Scientist: An isoleucine at the end of the last helix sits amid several nanobody side chains. It belongs to our target, Enhancer of rudimentary homolog from Plasmodiidae.

The target sequence is: MNAGYSDVVLLVQFSRKIESRTFVEYNSLKLALNGICQLYEQAIKENDPSVQRITYNMNDLFLYIDNIQKMTIMLFHQPTWTYKPHDKKWIKQKLVEHIKDQIGQ

The starting nanobody is: QVQLVESGGALVQPGGSLRLSCAASGFTLSKNTMRWYRQAPGKEREWVAGIARYVSMTSYEDSVKGRFTISRDDARNTVYLQMNSLKPEDTAVYYCAKKSWDDDDNGPAYWGQGTQVTVSS

Predicted starting complex, target first:
Amino acid sequence: MNAGYSDVVLLVQFSRKIESRTFVEYNSLKLALNGICQLYEQAIKENDPSVQRITYNMNDLFLYIDNIQKMTIMLFHQPTWTYKPHDKKWIKQKLVEHIKDQIGQ
Amino acid sequence: QVQLVESGGALVQPGGSLRLSCAASGFTLSKNTMRWYRQAPGKEREWVAGIARYVSMTSYEDSVKGRFTISRDDARNTVYLQMNSLKPEDTAVYYCAKKSWDDDDNGPAYWGQGTQVTVSS
């Protein structure tokens, strides 16, 4: 159990309003990437609560991310004791790699 | 408890087709990445195909691309492997596998018991 810091922080601002900012802490990049997929999956359910089956392609997920005002993954960099920020472009690339890895490719 | 039960394996001639089924119980299949593996006699188990959780992304081992199709039926909690243009090299026990969504381990978390596919003249 890591007291006092997390390896990964996801920063999100959902709209132009400052009060829409939030953050979520994760123990690994894989968990943070899963968390981003879950944000989109939850948005699908909220838009249509009667949905029994969720299916989407990567382009749908990317469009969702693009419509979010800001999204940043902060990775803890132990040699400098700092968090290194990574933008939406980097996140999208990591999402593709992550899902391909889970498929077994 | 988690269970995966494969079925549909049979003896078939080269060029034939089979559809394998993997019925899942104890979890919601669509919330999990699912994979097919196969193991020929005397060989290690090898990955054949995978289908991502919720995402319409699939991938295949090179030797089966264009011949095999992985799919799922969420209403039946079942994943399928449609195998066309079967070759003797496809002879193996085929296993369905569940990859844990929150597991950092790259391997599958659960295995089915397997179904035998034999392709011979």
């Amino acid at each position: 159990m890591n007291a006092g810091y997390s390896d990964v922080v996801l920063l999100v601002q959902f709209s132009r309003k400052i009060e829409s900012r939030t953050f979520v802490e994760y123990n690994s990049l894989k968990l943070a990437l899963n968390g981003i997929c879950q944000l989109y999956e939850q948005a699908i359910k909220e838009n249509d609560p009667s949905v029994q089956r969720i299916t989407y392609n990567m382009n749908d997920l990317f469009l969702y991310i693009d419509n979010i005002q800001k999204m940043t993954i902060m990775l803890f960099h132990q040699p400098t004791w700092t968090y290194k920020p990574h933008d939406k472009k980097w996140i999208k690339q990591k999402l593709v790699e992550h899902i391909k890895d889970q498929i077994g490719q | 408890q988690v269970q995966l039960v494969e079925s549909g394996g049979a003896l078939v001639q080269p060029g034939g087709s089979l559809r394998l089924s993997c019925a899942a119980s104890g979890f919601t299949l669509s919330k999990n990445t699912m994979r097919w593996y196969r193991q020929a006699p005397g060989k290690e188990r090898e990955w054949v195909a995978g289908i991502a959780r919720y995402v319409s992304m699939t991938s295949y081992e090179d030797s089966v691309k264009g011949r095999f199709t992985i799919s799922r039926d969420d209403a039946r909690n079942t994943v399928y492997l449609q195998m066309n243009s079967l070759k003797p090299e496809d002879t193996a026990v085929y296993y369905c596998a569940k990859k844990s969504w929150d597991d950092d381990d790259n391997g599958p978390a659960y295995w089915g018991q397997g179904t035998q596919v034999t392709v011979s003249s």

Numbering runs sequentially along each chain, not by an antibody scheme. How do they meet?

Colleague: Every structure and binding change here is computed, not measured. That isoleucine, target Ile103, touches binder Thr33, Arg35, Trp47, Ala52 and Met57. The binder's CDR2 loop also follows the target loop around Tyr56, while Trp101 in CDR3 meets target Asn34. Each variant mutates the incumbent, the best binder so far, and is judged against it.

Scientist: In CDR2, binder Arg53 forms a salt bridge with target Glu41. Would you expect Arg53 to Tyr to help?

Colleague: No, it should hinder engagement. No reliable pose emerges, perhaps because tyrosine cannot replace the charge pairing.

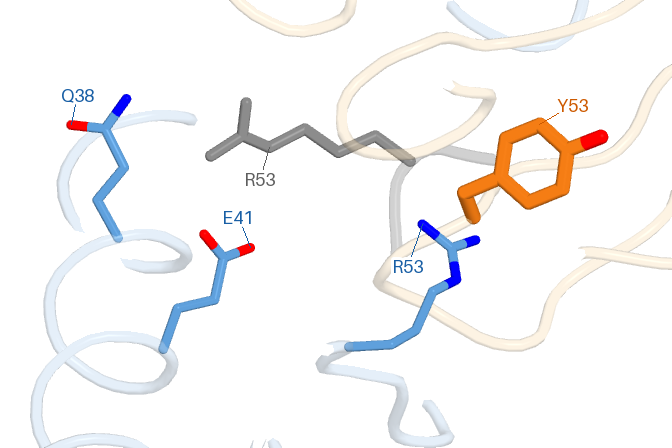
Binder Arg53 to Tyr, with the old side chain gray, the new one orange, and target Gln38, Glu41 and Arg53 blue. Dashes in these pictures mark polar contacts in a single prediction; some don't hold up in repeat predictions, and the text doesn't count them.

Scientist: In CDR3, Asp102 grazes target Leu31 and Asn34, while Asn106 has no lasting contact. Would dropping Asp102 to His with Asn106 to Lys mean missing a better binder?

Colleague: No, drop it; predicted binding declines. The pose is uncertain, and neither mutation can be singled out.

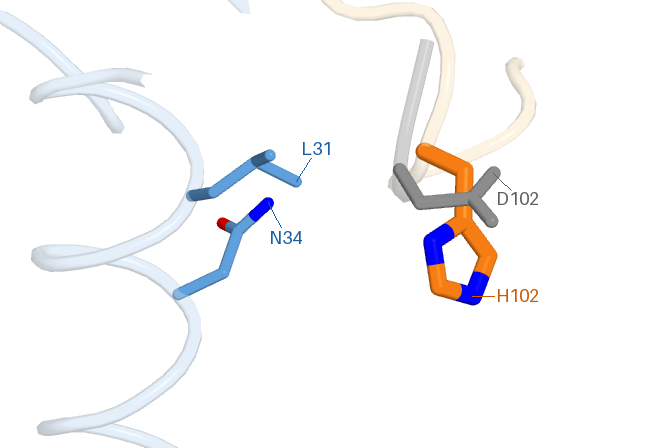
Asp102 to His, with target Leu31 and Asn34.

Scientist: Thr33 in CDR1 rests against target Gln102 and Ile103. If we make Thr33 to Pro, do we lose affinity?

Colleague: No, we are predicted to gain it, and this becomes the incumbent. Proline keeps only target Gln102, and target Ile103 also loses a hydrogen bond from binder Arg35 and packing from binder Ala52. Contacts don't explain the gain; proline may stiffen the loop.

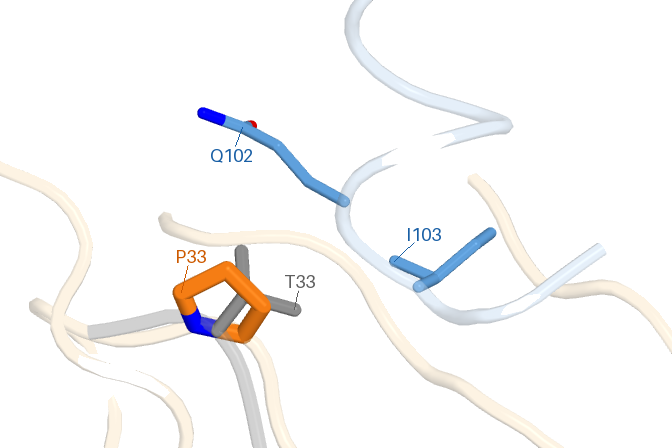
Thr33 to Pro, with target Gln102 and Ile103.

Scientist: Tyr54 in CDR2 lies against target Glu41 and Ile54, its backbone hydrogen-bonded to target Thr55. Would Tyr54 to Ile help?

Colleague: No, it should weaken binding. Isoleucine touches target Glu41, Ile54 and Tyr56, but may cover them less well than a flat ring.

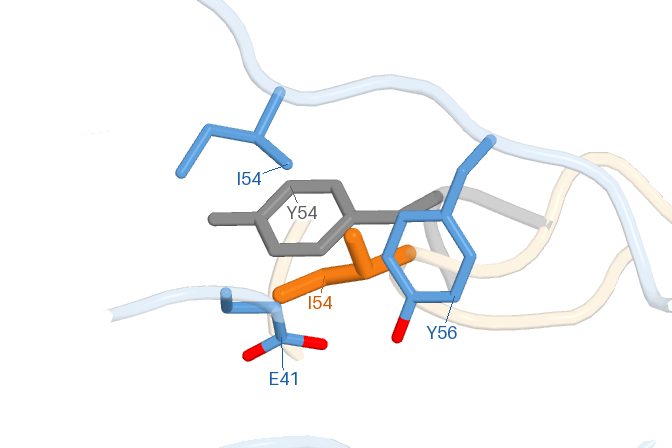
Tyr54 to Ile, with target Glu41, Ile54 and Tyr56.

Scientist: Binder Pro33 touches target Gln102. I'm tempted to skip Pro33 to Ser. Would I miss anything?

Colleague: No, computed binding declines. Serine keeps that contact, so proline's advantage over both serine and threonine probably lies in backbone restraint.

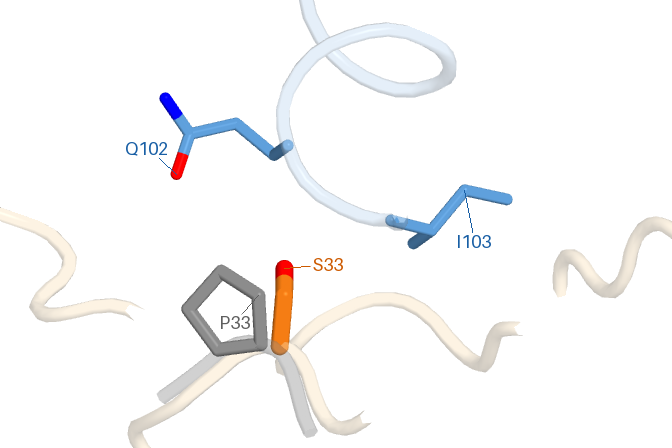
Pro33 to Ser, with target Gln102 and Ile103.

Scientist: Arg35 in CDR1 hydrogen-bonds to the backbone of target Gln102 and touches Ile103 and Gly104; Lys99 in CDR3 has no stable target partner. Does Arg35 to Trp with Lys99 to Asn cost affinity?

Colleague: Yes, predicted affinity falls. Tryptophan bonds to the target backbone at Gln102 and Ile103, but binder Ser59 and Trp101 lose packing against target Gln105 and Asn34, respectively. Either mutation could be responsible.

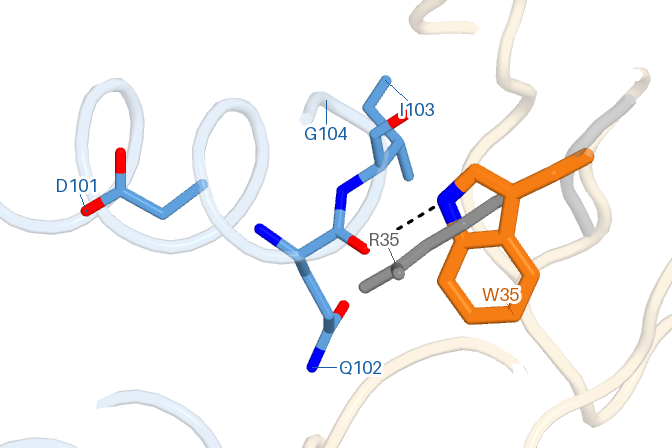
Arg35 to Trp, with target Asp101 through Gly104.

Scientist: Would Arg53 to Tyr with Lys99 to Asn help? Of the two, only the arginine holds the target, at Glu41.

Colleague: No, it should hinder engagement severely, and no dependable pose appears. It fares worse than the tyrosine alone, so binder Lys99 may matter indirectly.

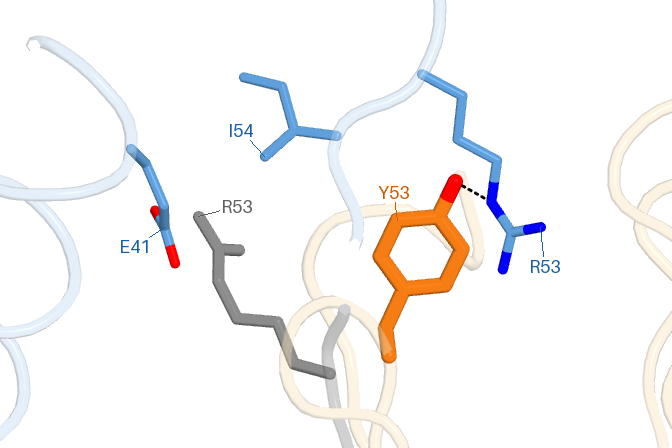
Binder Arg53 to Tyr, with target Glu41, Arg53 and Ile54.

Scientist: Ala52 in CDR2 now just brushes target Ile99 and Ile103. Can I leave out Ala52 to Phe?

Colleague: Yes, modelled binding declines. The binder adopts a different pose, with phenylalanine against target Ala43, Asn47 and Tyr64, suggesting the ring doesn't fit the original site.

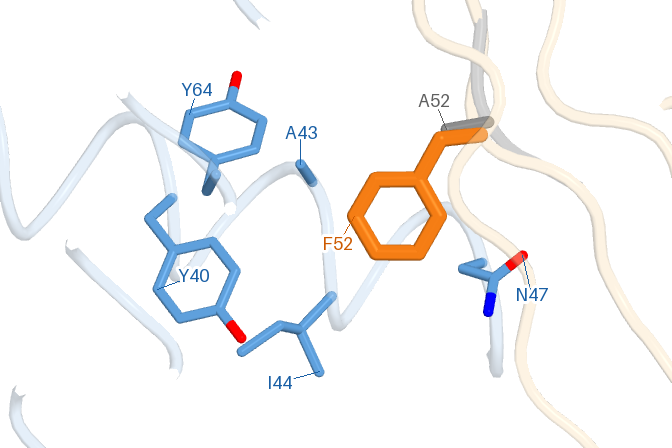
Ala52 to Phe, with the old binder laid onto the new pose near target Ala43, Asn47 and Tyr64.

Scientist: Binder Arg35 contacts target Gln102 through Gly104. If we make Arg35 to Asn, do we lose affinity?

Colleague: No, predicted affinity is about the same, so the incumbent stays. Asparagine bonds to the target backbone at Gln102 and Gly104, and binder Arg53's backbone gains a bond to target Gln102. These may offset contacts lost by binder Trp47 and Ser59.

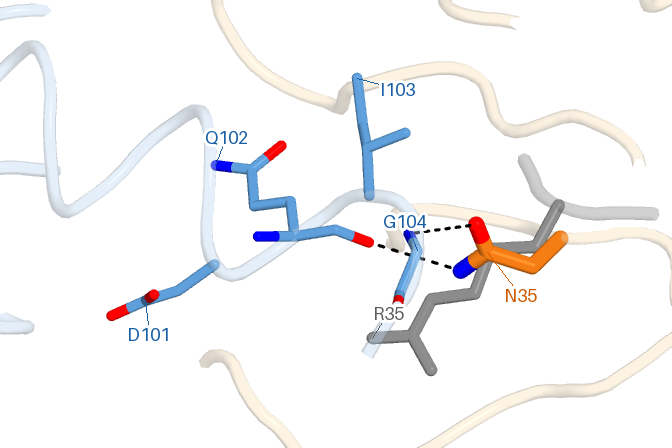
Arg35 to Asn, with target Asp101 through Gly104.

Scientist: Gly50 in CDR2 skims target Ile103, while binder Lys99 makes no regular contact. Would Gly50 to Tyr with Lys99 to Gln help?

Colleague: No, it should hurt greatly. The pose is unresolved; a ring may not fit where glycine sat, though the other mutation could contribute.

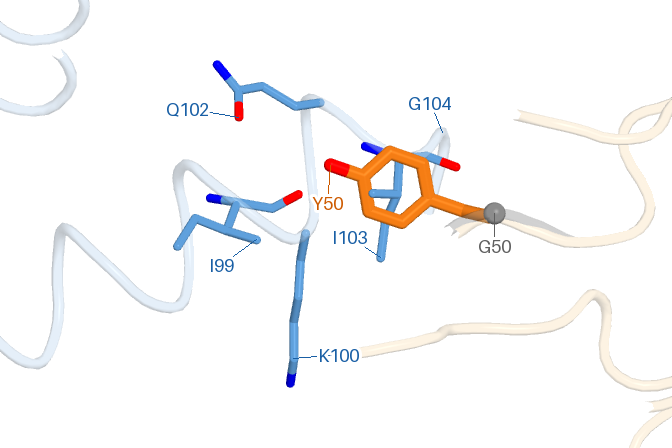
Gly50 to Tyr, laid onto the earlier pose near target Ile99, Gln102 and Ile103.

Scientist: Binder Pro33 meets target Gln102, and binder Tyr54 meets target Glu41, Ile54 and Thr55. Would dropping Pro33 to Ser with Tyr54 to Trp forfeit a better binder?

Colleague: No, predicted binding declines sharply, without a trustworthy pose. Serine alone does less harm, so the larger ring probably adds to the damage.

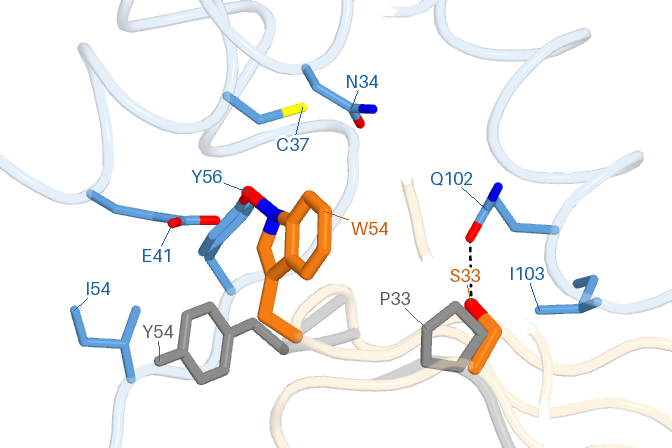
Tyr54 to Trp and Pro33 to Ser, with target Glu41, Ile54, Tyr56 and Gln102.

Scientist: Binder Ala52 brushes target Ile99 and Ile103, and Asp105 in CDR3 grazes target Lys30. Do we lose affinity with Ala52 to Val plus Asp105 to Asn?

Colleague: Yes, computed affinity falls steeply, and placement is uncertain. Crowding by valine and loss of charge near the lysine are both plausible causes.

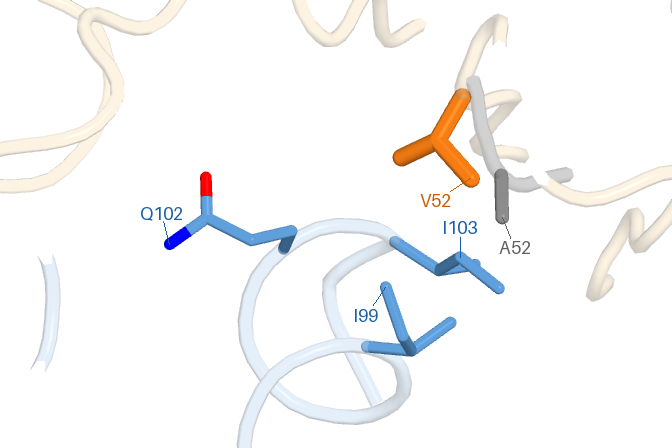
Ala52 to Val, with target Ile99, Gln102 and Ile103.

Scientist: Gly50 and Ile51 in CDR2 both lightly touch target Ile103. Would Gly50 to Lys with Ile51 to Val help?

Colleague: No, engagement should be far poorer, with no settled pose. Both variants that enlarge Gly50 suffer, suggesting tight space, although neither isolates it.

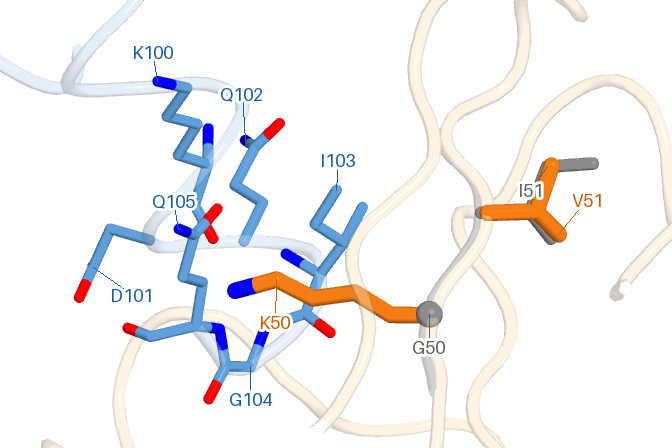
Gly50 to Lys and Ile51 to Val, laid onto the earlier pose near target Lys100 through Gln105.

Scientist: Val55 in CDR2 nestles against target Tyr56, Asn57 and Met58. I'm tempted to drop Val55 to Ala. Would I miss a better binder?

Colleague: Yes, keep it; it is predicted to bind far better and becomes the incumbent. Alanine only skims target Thr55 and Tyr56. Binder Met57 gains contact with target Lys100, while binder Ser59 loses packing against target Gln105. Less bulk may let the loop settle more comfortably.

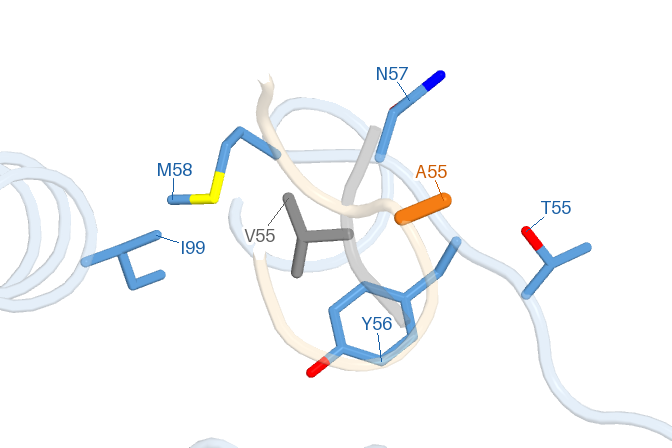
Val55 to Ala, with target Thr55 through Met58.

Scientist: Next door, binder Ser56 leans on target Tyr56. If we make Ser56 to Trp, do we lose affinity?

Colleague: Yes, a large loss is predicted. No convincing pose forms, possibly because tryptophan is too large to lie beside the target loop.

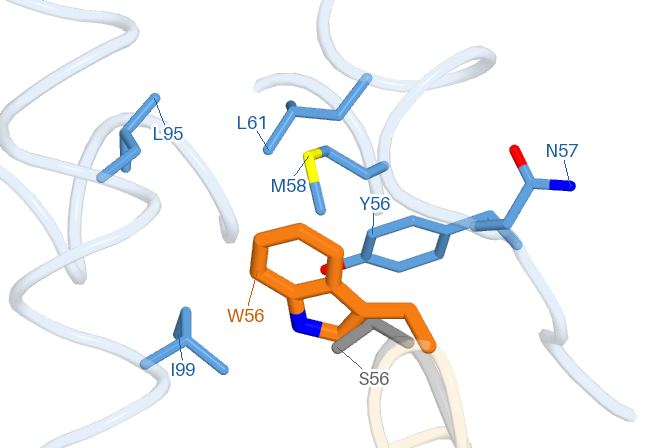
Ser56 to Trp, with target Tyr56, Met58 and Ile99.

Scientist: Leu29 in CDR1 has no consistent target contact, and Ser59 in CDR2 hydrogen-bonds to target Gln105. Would Leu29 to Val with Ser59 to Glu help?

Colleague: Yes, it should, and both join the incumbent. Valine likewise lacks a consistent contact, while glutamate rests against target Lys100 and Ile103. Its negative charge may suit the lysine, but no salt bridge appears and the credit can't be divided.

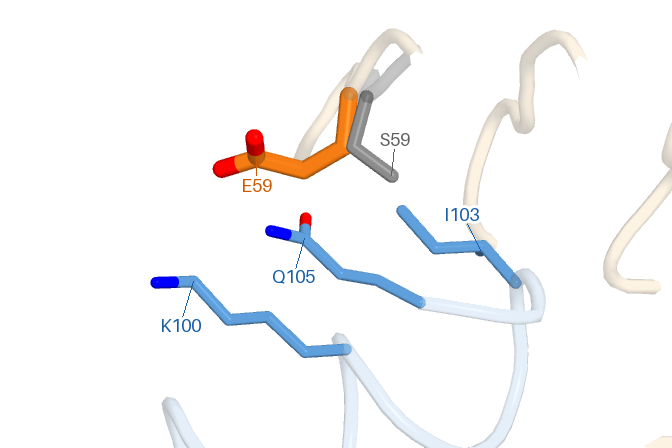
Ser59 to Glu, with target Lys100, Ile103 and Gln105.

Scientist: Binder Tyr54 now touches target Glu41, Ile54 and Tyr56, its backbone bonding to target Thr55 and Tyr56. In this setting, would skipping Tyr54 to Ile forfeit a gain?

Colleague: No, modelled binding is far weaker. Isoleucine instead meets target Tyr56, Asn57, Met58 and Ile99, and binder Ser56 and Met57 lose packing. The tyrosine probably keeps CDR2 aligned.

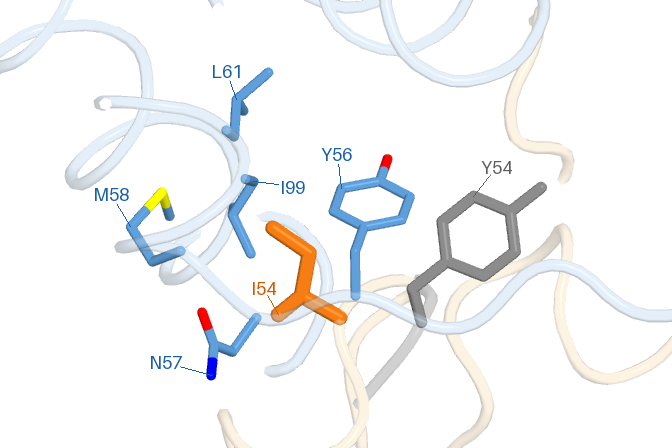
Tyr54 to Ile, with the old binder laid onto the new pose near target Tyr56, Asn57, Met58 and Ile99.

Scientist: Binder Ser56 pairs backbones with target Tyr56 and Met58, and binder Glu59 touches target Lys100 and Ile103. Does Ser56 to Ile with Glu59 to Ser cost affinity?

Colleague: No, predicted affinity roughly holds, and the incumbent stays. Isoleucine contacts target Tyr56, Met58 and Ile99, while serine grazes target Ile103 and Gln105. Binder Arg53 loses packing against target Glu41, and binder Tyr54 its backbone bond to target Tyr56. The new hydrophobic contact may compensate.

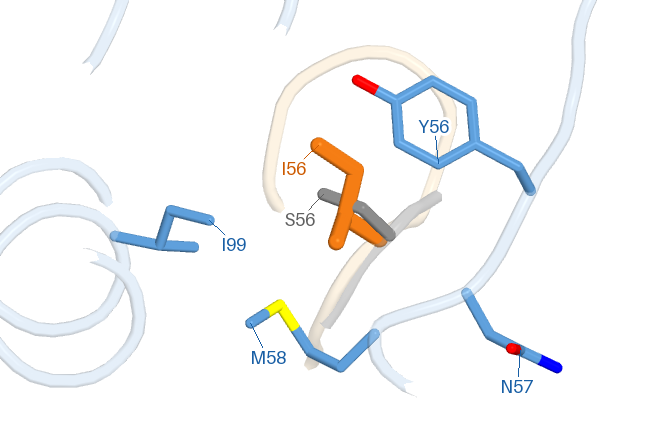
Ser56 to Ile, with target Tyr56, Met58 and Ile99.

Scientist: Binder Arg53 pairs with target Glu41, and binder Trp101 lies against target Asn34 and Gln38. Would Arg53 to Tyr with Trp101 to Asp help?

Colleague: No, it should hinder engagement badly. The pose shifts: the new tyrosine meets target Asn34 and Gln102, aspartate finds no steady partner, and binder Tyr54 loses its backbone bonds to the target loop. Removing both a salt bridge and an aromatic contact probably unseats the binder.

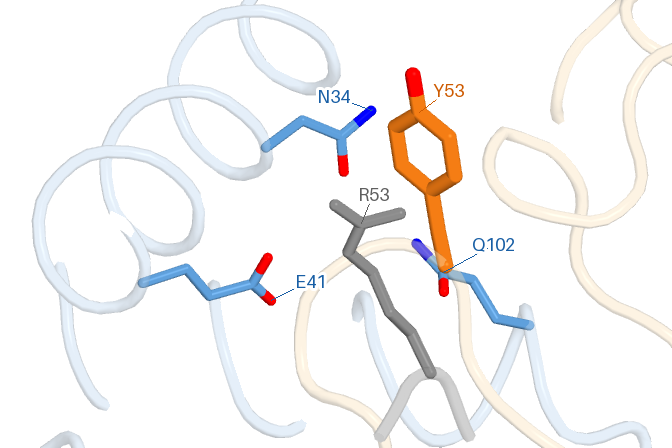
Arg53 to Tyr, with target Asn34, Glu41 and Gln102.

Scientist: Which variant ranks highest overall?

Colleague: The one carrying Leu29 to Val, Thr33 to Pro, Val55 to Ala and Ser59 to Glu. It is predicted to bind far better than the start, with a confidently modelled interface.

Its sequence is: QVQLVESGGALVQPGGSLRLSCAASGFTVSKNPMRWYRQAPGKEREWVAGIARYASMTEYEDSVKGRFTISRDDARNTVYLQMNSLKPEDTAVYYCAKKSWDDDDNGPAYWGQGTQVTVSS

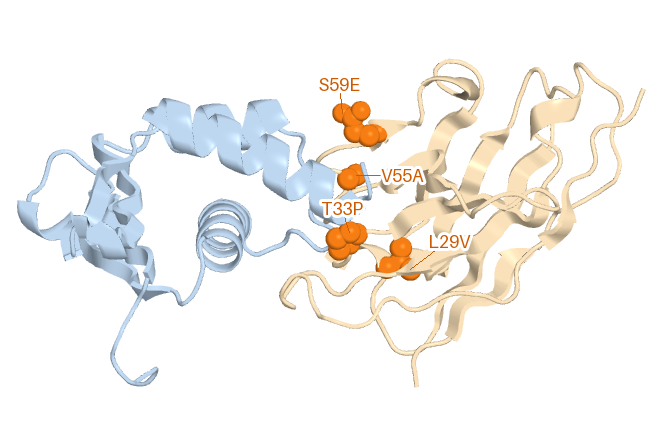
The final complex, with the target pale blue, the binder pale orange and side chains differing from the start as orange spheres.

Scientist: So what does this target want from a binder?

Colleague: The predictions favor a CDR2 that pairs backbones with target Tyr56 and Met58, using tyrosine at binder position 54, a small alanine at 55 and serine at 56. They favor arginine at 53 opposite target Glu41, and proline at 33, probably for rigidity. Position 35 accepts arginine or asparagine, both donating hydrogen bonds to the backbone where the target's last helix ends. Glutamate at 59 is favored together with valine at 29.

In the best model, binder Met57 covers the hydrophobic patch of target Met58, Val96, Ile99 and Ile103. Framework Trp47 meets the target's tail, and binder Trp101 rests on target Asn34 and Gln38. Binder Asp74 and Asp105 form salt bridges with target Arg53 and Lys30, respectively.

The predictions argue against tyrosine at binder position 53, isoleucine at 54, and large rings at 52 or 56. Bulk at 50 and tryptophan at 54 also look unfavorable, though that evidence comes from paired mutations. Overall, they seem to favor loops that fit the target over simply larger side chains.